The target is a DinB-like domain-containing protein from Actinomycetota.

Target sequence: MWSPLEYACHVRDVCRIFRGRLEMMLREDDPVFPNWDQDEAAVEDAYNAQDPETVGRQFADEAQATAAAFDAVKSGEWDRTGRRGDGKDFTISSFARYFLHDIEHHLKDAEPARR

Starting binder: MLEEKIKNLVENDLGELKDFIKEKLKNKEYEDLIKVLEYIKKLAEEKPSKAVAGYAEFMAPMVNYFREEQPEDFIEALGKFTADEMIEFLKERI

All structures and outcomes here come from evaluating computer-modelled interfaces, so they are predictions rather than measurements.

## Alanine to leucine at 56

What does Ala56Leu do in the binder's fourth helix? It is predicted to be advantageous, and the variant becomes the current lead. Leucine keeps alanine's contacts with target Ala63, Thr66 and Ala67 and also reaches Cys15 and Phe99, probably filling hydrophobic space that a methyl group leaves empty.

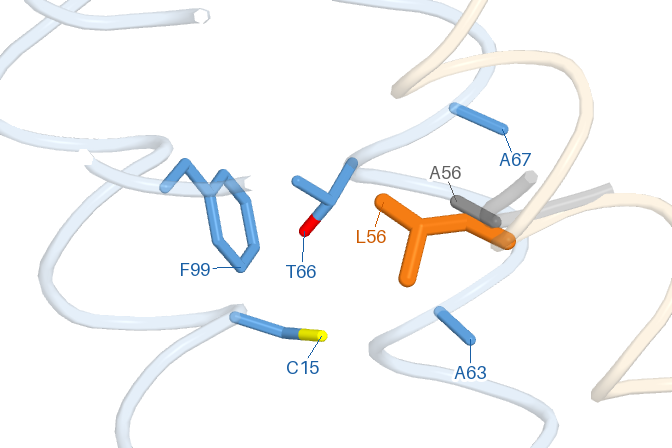
Ala56Leu, with the old side chain gray, the new one orange, and target Cys15, Ala63, Thr66, Ala67 and Phe99 blue. Only one of the repeated predictions is pictured each time, with dashes for its possible hydrogen bonds; a bond that most other predictions lack is treated as absent in the text.

## Threonine to valine at 82

How does Thr82Val fare in a binder loop? It ranks far lower and is dropped. Valine still touches target Glu104 and adds Leu107, while binder Leu78 loses target Leu5. Threonine and valine have similar shapes, so the cost may lie in removing a hydroxyl beside a charged group.

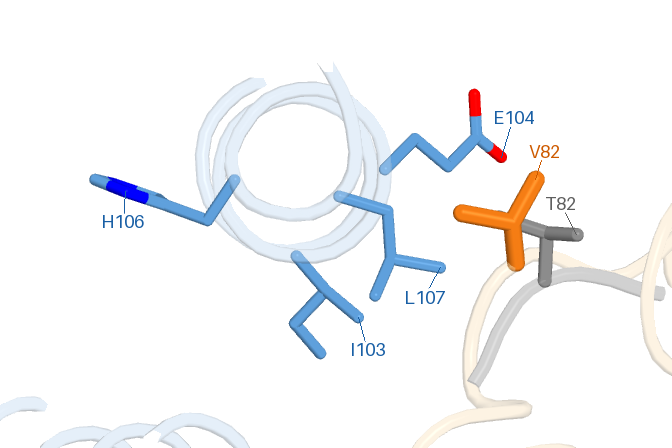
Thr82Val beside target Ile103, Glu104, His106 and Leu107.

## Phenylalanine to leucine at 81

What about Phe81Leu, next door? It is predicted to be tolerated, with no real gain, so the lead stays. Leucine gives up target Ala8 and His106 but holds Tyr7, Val11 and Phe59, suggesting that this patch does not require an aromatic ring.

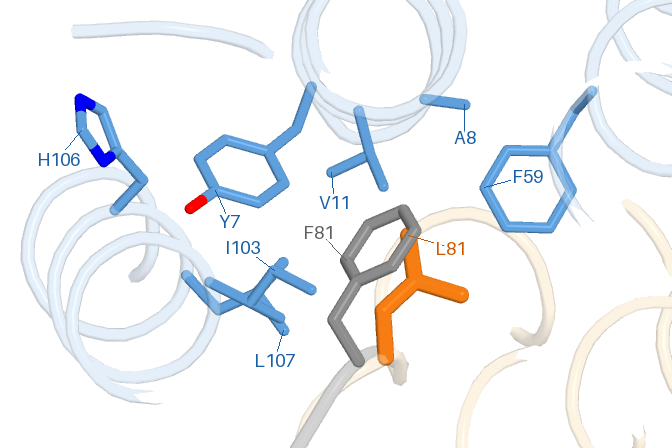
Phe81Leu among target residues including Tyr7, Ala8, Val11 and Phe59.

## Serine to valine at 49

Where does Ser49Val, early in the binder's fourth helix, rank? Higher, and it is carried forward. Serine hydrogen-bonds to the backbone of target Phe70 and touches Trp78. Valine trades that bond for nonpolar contact with Phe70, Trp78 and Ile92, which apparently suits this hydrophobic corner.

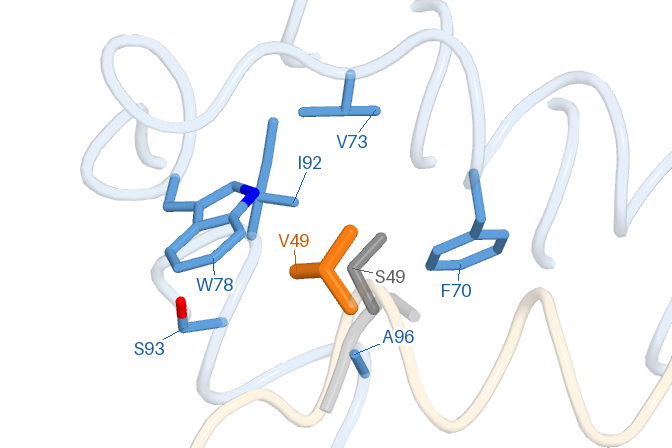
Ser49Val with target Phe70, Val73, Trp78 and Ile92.

## Positions 64 and 74

What if Asn64Tyr in the fourth helix joins Phe74His in the fifth? The variant is predicted to bind worse and is set aside. Tyrosine meets target Ala60 more fully than asparagine does, but histidine loses phenylalanine's contacts with target Pro52 and Gly56 and only grazes Glu53. Either mutation could be responsible.

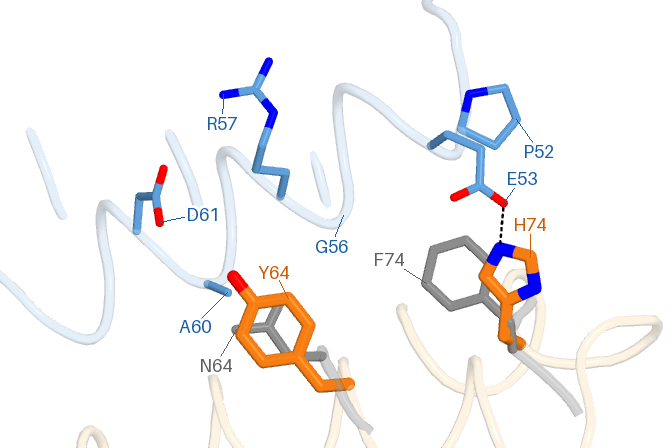
Asn64Tyr and Phe74His near target Pro52, Glu53, Gly56 and Ala60.

## Positions 50 and 74

And Lys50Phe, in the fourth helix, together with Phe74Lys? This is expected to be a weaker binder, so neither mutation is kept. Position 50 touches target Trp78 either way, while Lys74 exchanges target Pro52 and Gly56 for a salt bridge to Glu53. Both variants lacking Phe74 rank lower, hinting that its ring matters, though neither isolates it.

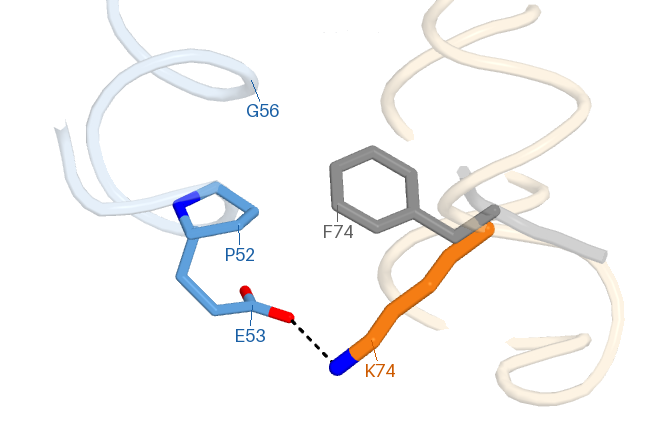
Phe74Lys with target Pro52, Glu53 and Gly56.

## Glutamate to methionine at 57

What comes of Glu57Met in the fourth helix? The ranking hardly moves, and the current lead stands. Glutamate only brushes target Ala67, whereas methionine rests against Gln64 and Ala67. Extra contact need not improve predicted binding.

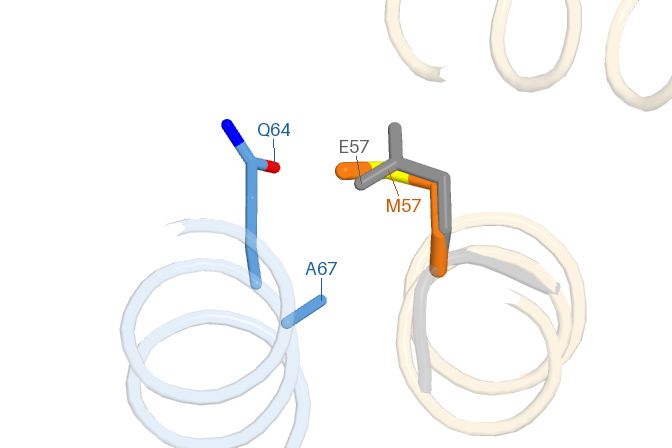
Glu57Met beside target Gln64 and Ala67.

## Positions 81 and 82

How does the loop respond to Phe81Leu combined with Thr82Ser? The variant is predicted to bind better, and both mutations enter the current lead. Position 81 keeps target Tyr7, Ala8, Val11 and Phe59, and position 82 keeps Glu104. Elsewhere, binder Val49, Tyr55 and Leu78 gain target Val73, Ile103 and Pro4, respectively.

Smaller loop residues may let the binder settle more closely. Phe81Leu alone is neutral in an earlier lead, but Thr82Ser is not tested alone, so the credit belongs to the pair.

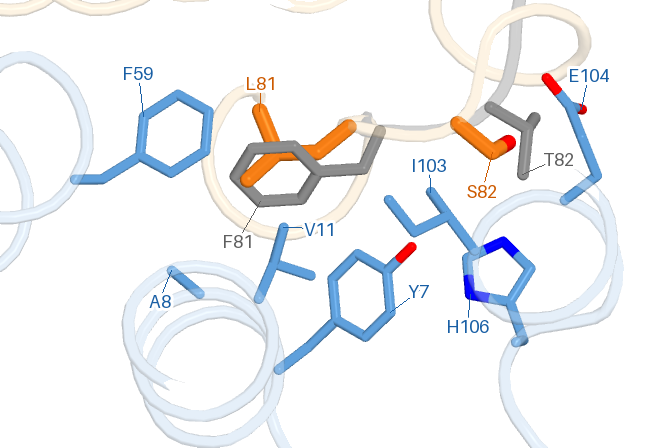
Phe81Leu and Thr82Ser with target Tyr7, Ala8, Val11, Phe59 and Glu104.

## Valine to asparagine at 49

What would you expect from Val49Asn? It ranks about level and is not adopted. Asparagine retains target Trp78 but loses Phe70, Val73 and Ile92. New contacts elsewhere, including a salt bridge from binder Lys50 to target Asp71, may compensate, so a hydrophobic residue is not the only option here.

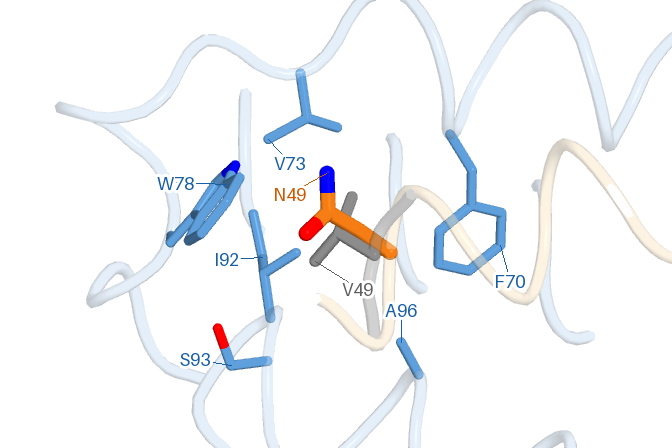
Val49Asn near target Phe70, Val73, Trp78 and Ile92.

## Positions 18 and 85

What follows from Lys18Tyr in the second helix and Glu85Asn in the sixth? Predicted binding is essentially unchanged, and neither is retained. Tyrosine firms up a marginal contact with target Gln64, while position 85 has no consistent partner before or after. Both sites appear peripheral.

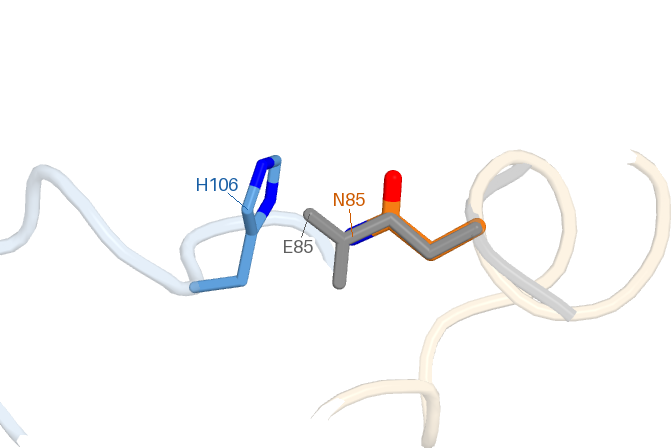
Glu85Asn with target His106.

## Serine to arginine at 82

How does Ser82Arg play out in the loop? It is predicted to be tolerated, but does not displace the current lead. Arginine keeps target Glu104, hydrogen-bonds to its backbone and reaches Tyr7 and Leu107, while binder Leu81 loses target Tyr7. With threonine, serine and arginine accepted and valine penalized, polarity seems more important here than size.

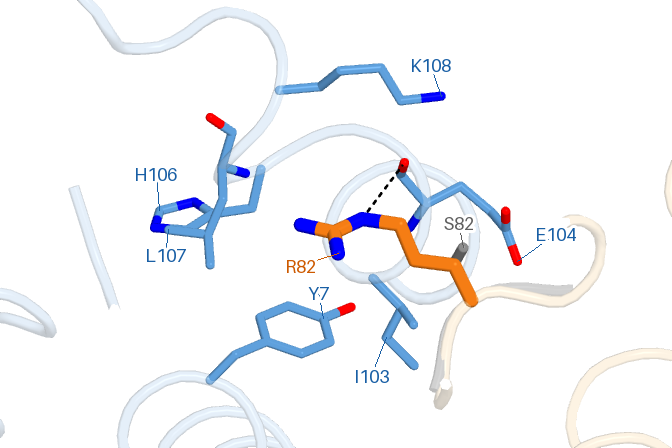
Ser82Arg among target Tyr7, Glu104, Leu107 and their neighbours.

## Arginine to glycine at 67

What happens with Arg67Gly, late in the fourth helix? It is predicted to be severely damaging and is rejected. Arginine lies against target Glu53 and Arg57, despite sharing the latter's charge. Glycine holds neither, and the binder shifts position. Lost packing and glycine's tendency to loosen helices may both contribute.

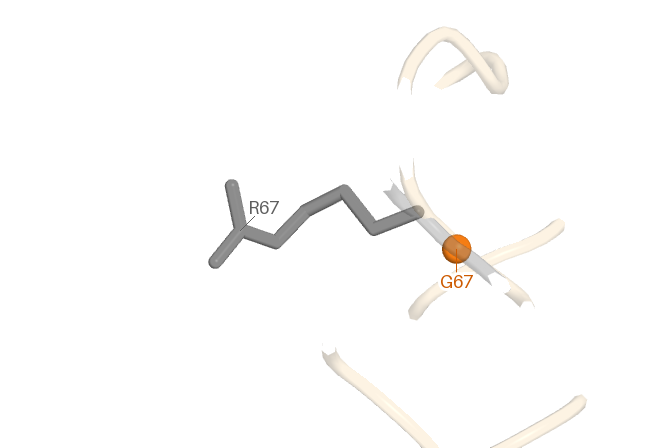
Arg67Gly, with the old binder laid onto the new pose and no target residue close enough to draw.

## Leucine to phenylalanine at 56

Where does Leu56Phe land? About even with the current lead, which keeps leucine. The ring preserves contacts with target Ala63, Thr66, Ala67 and Phe99 and adds Val11, Cys15 and Ile103. The pocket seems to accept more hydrophobic bulk without rewarding it.

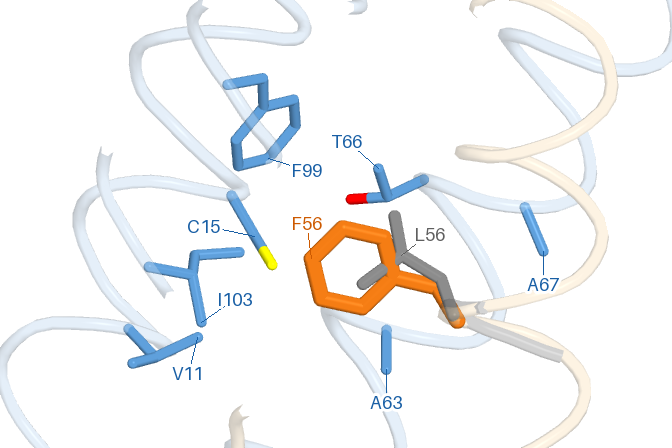
Leu56Phe among target residues including Val11, Cys15, Phe99 and Ile103.

## Positions 45 and 52

What do Glu45Asp in the third helix and Val52Tyr in the fourth do together? By the model, the variant is far less likely to bind, and it is discarded. Asp45 turns a faint contact with target Arg97 into a salt bridge and a backbone hydrogen bond. Tyr52 keeps target Phe70, Ala96 and Leu100, but the binder moves, and both Tyr52 and Leu56 lose target Phe99. Crowding by tyrosine is plausible, though the two mutations' effects cannot be separated.

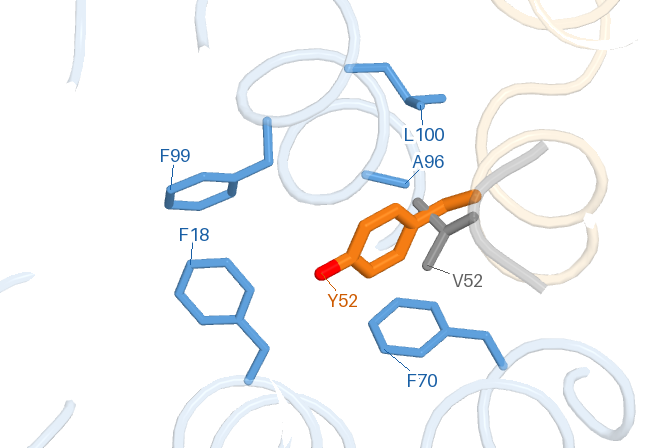
Val52Tyr with target Phe18, Phe70, Ala96, Phe99 and Leu100.

## Alanine to glutamine at 60

How does Ala60Gln fare midway along the fourth helix? It ranks far lower, so alanine stays. Binder Ala60 sits against the target's own Ala60, and with glutamine the model cannot place the binder reliably. The helices may approach too closely here for a long side chain.

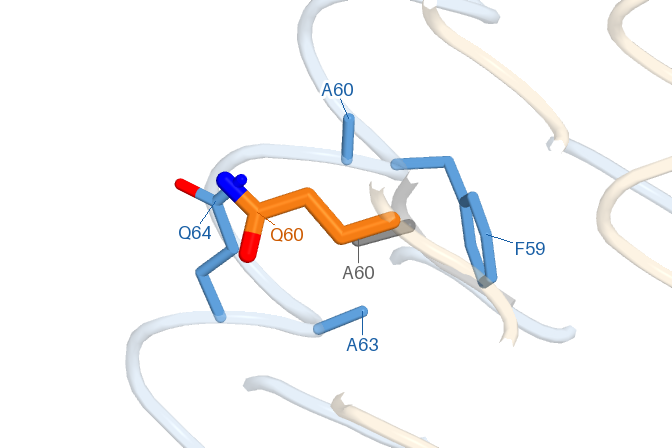
Ala60Gln laid onto the earlier design's pose, with target Phe59, Ala60, Ala63 and Gln64.

## Leucine to tyrosine at 56

What about Leu56Tyr? It is expected to be a much weaker binder and is dropped. Leucine nestles among target Ala63, Thr66, Ala67 and Phe99, whereas tyrosine yields no trustworthy arrangement. Since phenylalanine is tolerated, the likely problem is the added hydroxyl, which may lack room or a hydrogen-bond partner in this pocket.

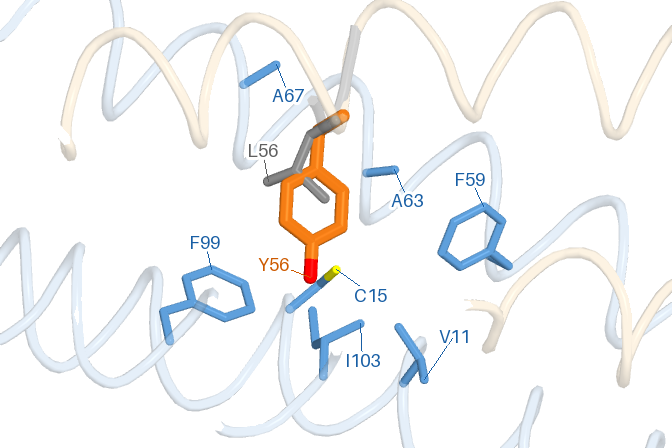
Leu56Tyr laid onto the earlier design's pose, with target Val11, Cys15, Phe59 and Phe99.

## Arginine to methionine at 67

What does Arg67Met change? Very little in predicted binding, and the lead keeps arginine. Methionine touches the same target residues, Glu53 and Arg57, without the like-charge pairing. Set beside glycine, this suggests that a long, helix-friendly side chain matters more than charge.

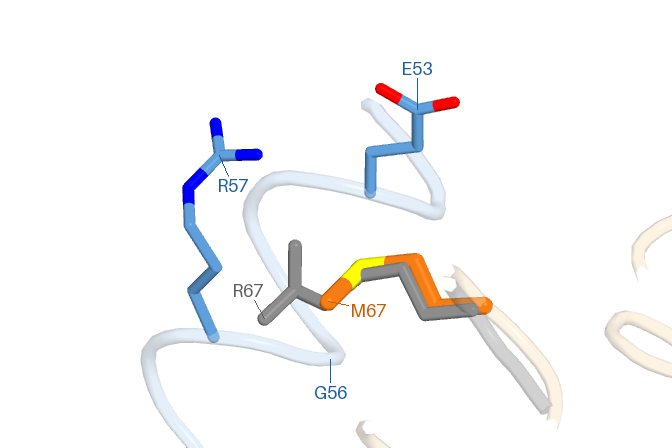
Arg67Met beside target Glu53, Gly56 and Arg57.

## Valine to isoleucine at 52

How does Val52Ile compare? It is predicted to be tolerated, without earning a place in the lead. Isoleucine keeps target Phe70, Ala96, Phe99 and Leu100, although binder Val49 loses target Val73. The site apparently has room for an extra carbon but no need of it.

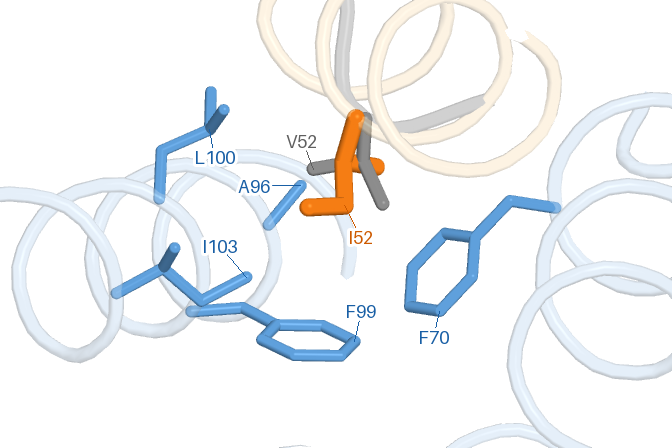
Val52Ile with target Phe70, Ala96, Phe99, Leu100 and Ile103.

## What this target wants

The best design overall carries Ser49Val, Ala56Leu, Phe81Leu and Thr82Ser. It ranks far above the start, and its interface is predicted with confidence.

Final binder: MLEEKIKNLVENDLGELKDFIKEKLKNKEYEDLIKVLEYIKKLAEEKPVKAVAGYLEFMAPMVNYFREEQPEDFIEALGKLSADEMIEFLKERI

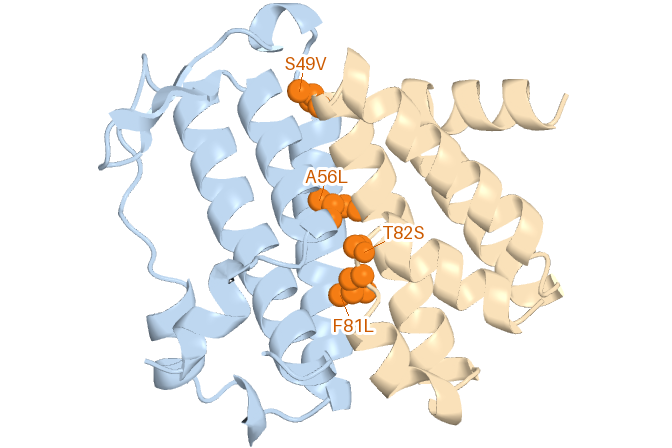
The final complex, with the target pale blue, the binder pale orange and side chains that differ from the start as orange spheres.

The predictions favor a largely hydrophobic face along the binder's fourth helix. They favor leucine or phenylalanine at 56 and valine or isoleucine at 52, both reaching target Phe99, and a small alanine at 60. Valine at 49 outranks serine near target Trp78, though asparagine is tolerated. Position 67 suits a long side chain, charged or not.

Beyond that helix, the model prefers designs that keep Phe74 against target Pro52 and Gly56, although the evidence comes only from paired mutations. In the loop it favors a hydrophobic residue at 81 and a polar one at 82, beside target Glu104, with leucine and serine working well together.

The changes predicted to be most damaging, and so the ones to avoid, are tyrosine at 56, glutamine at 60, glycine at 67, valine at 82, and Glu45Asp combined with Val52Tyr.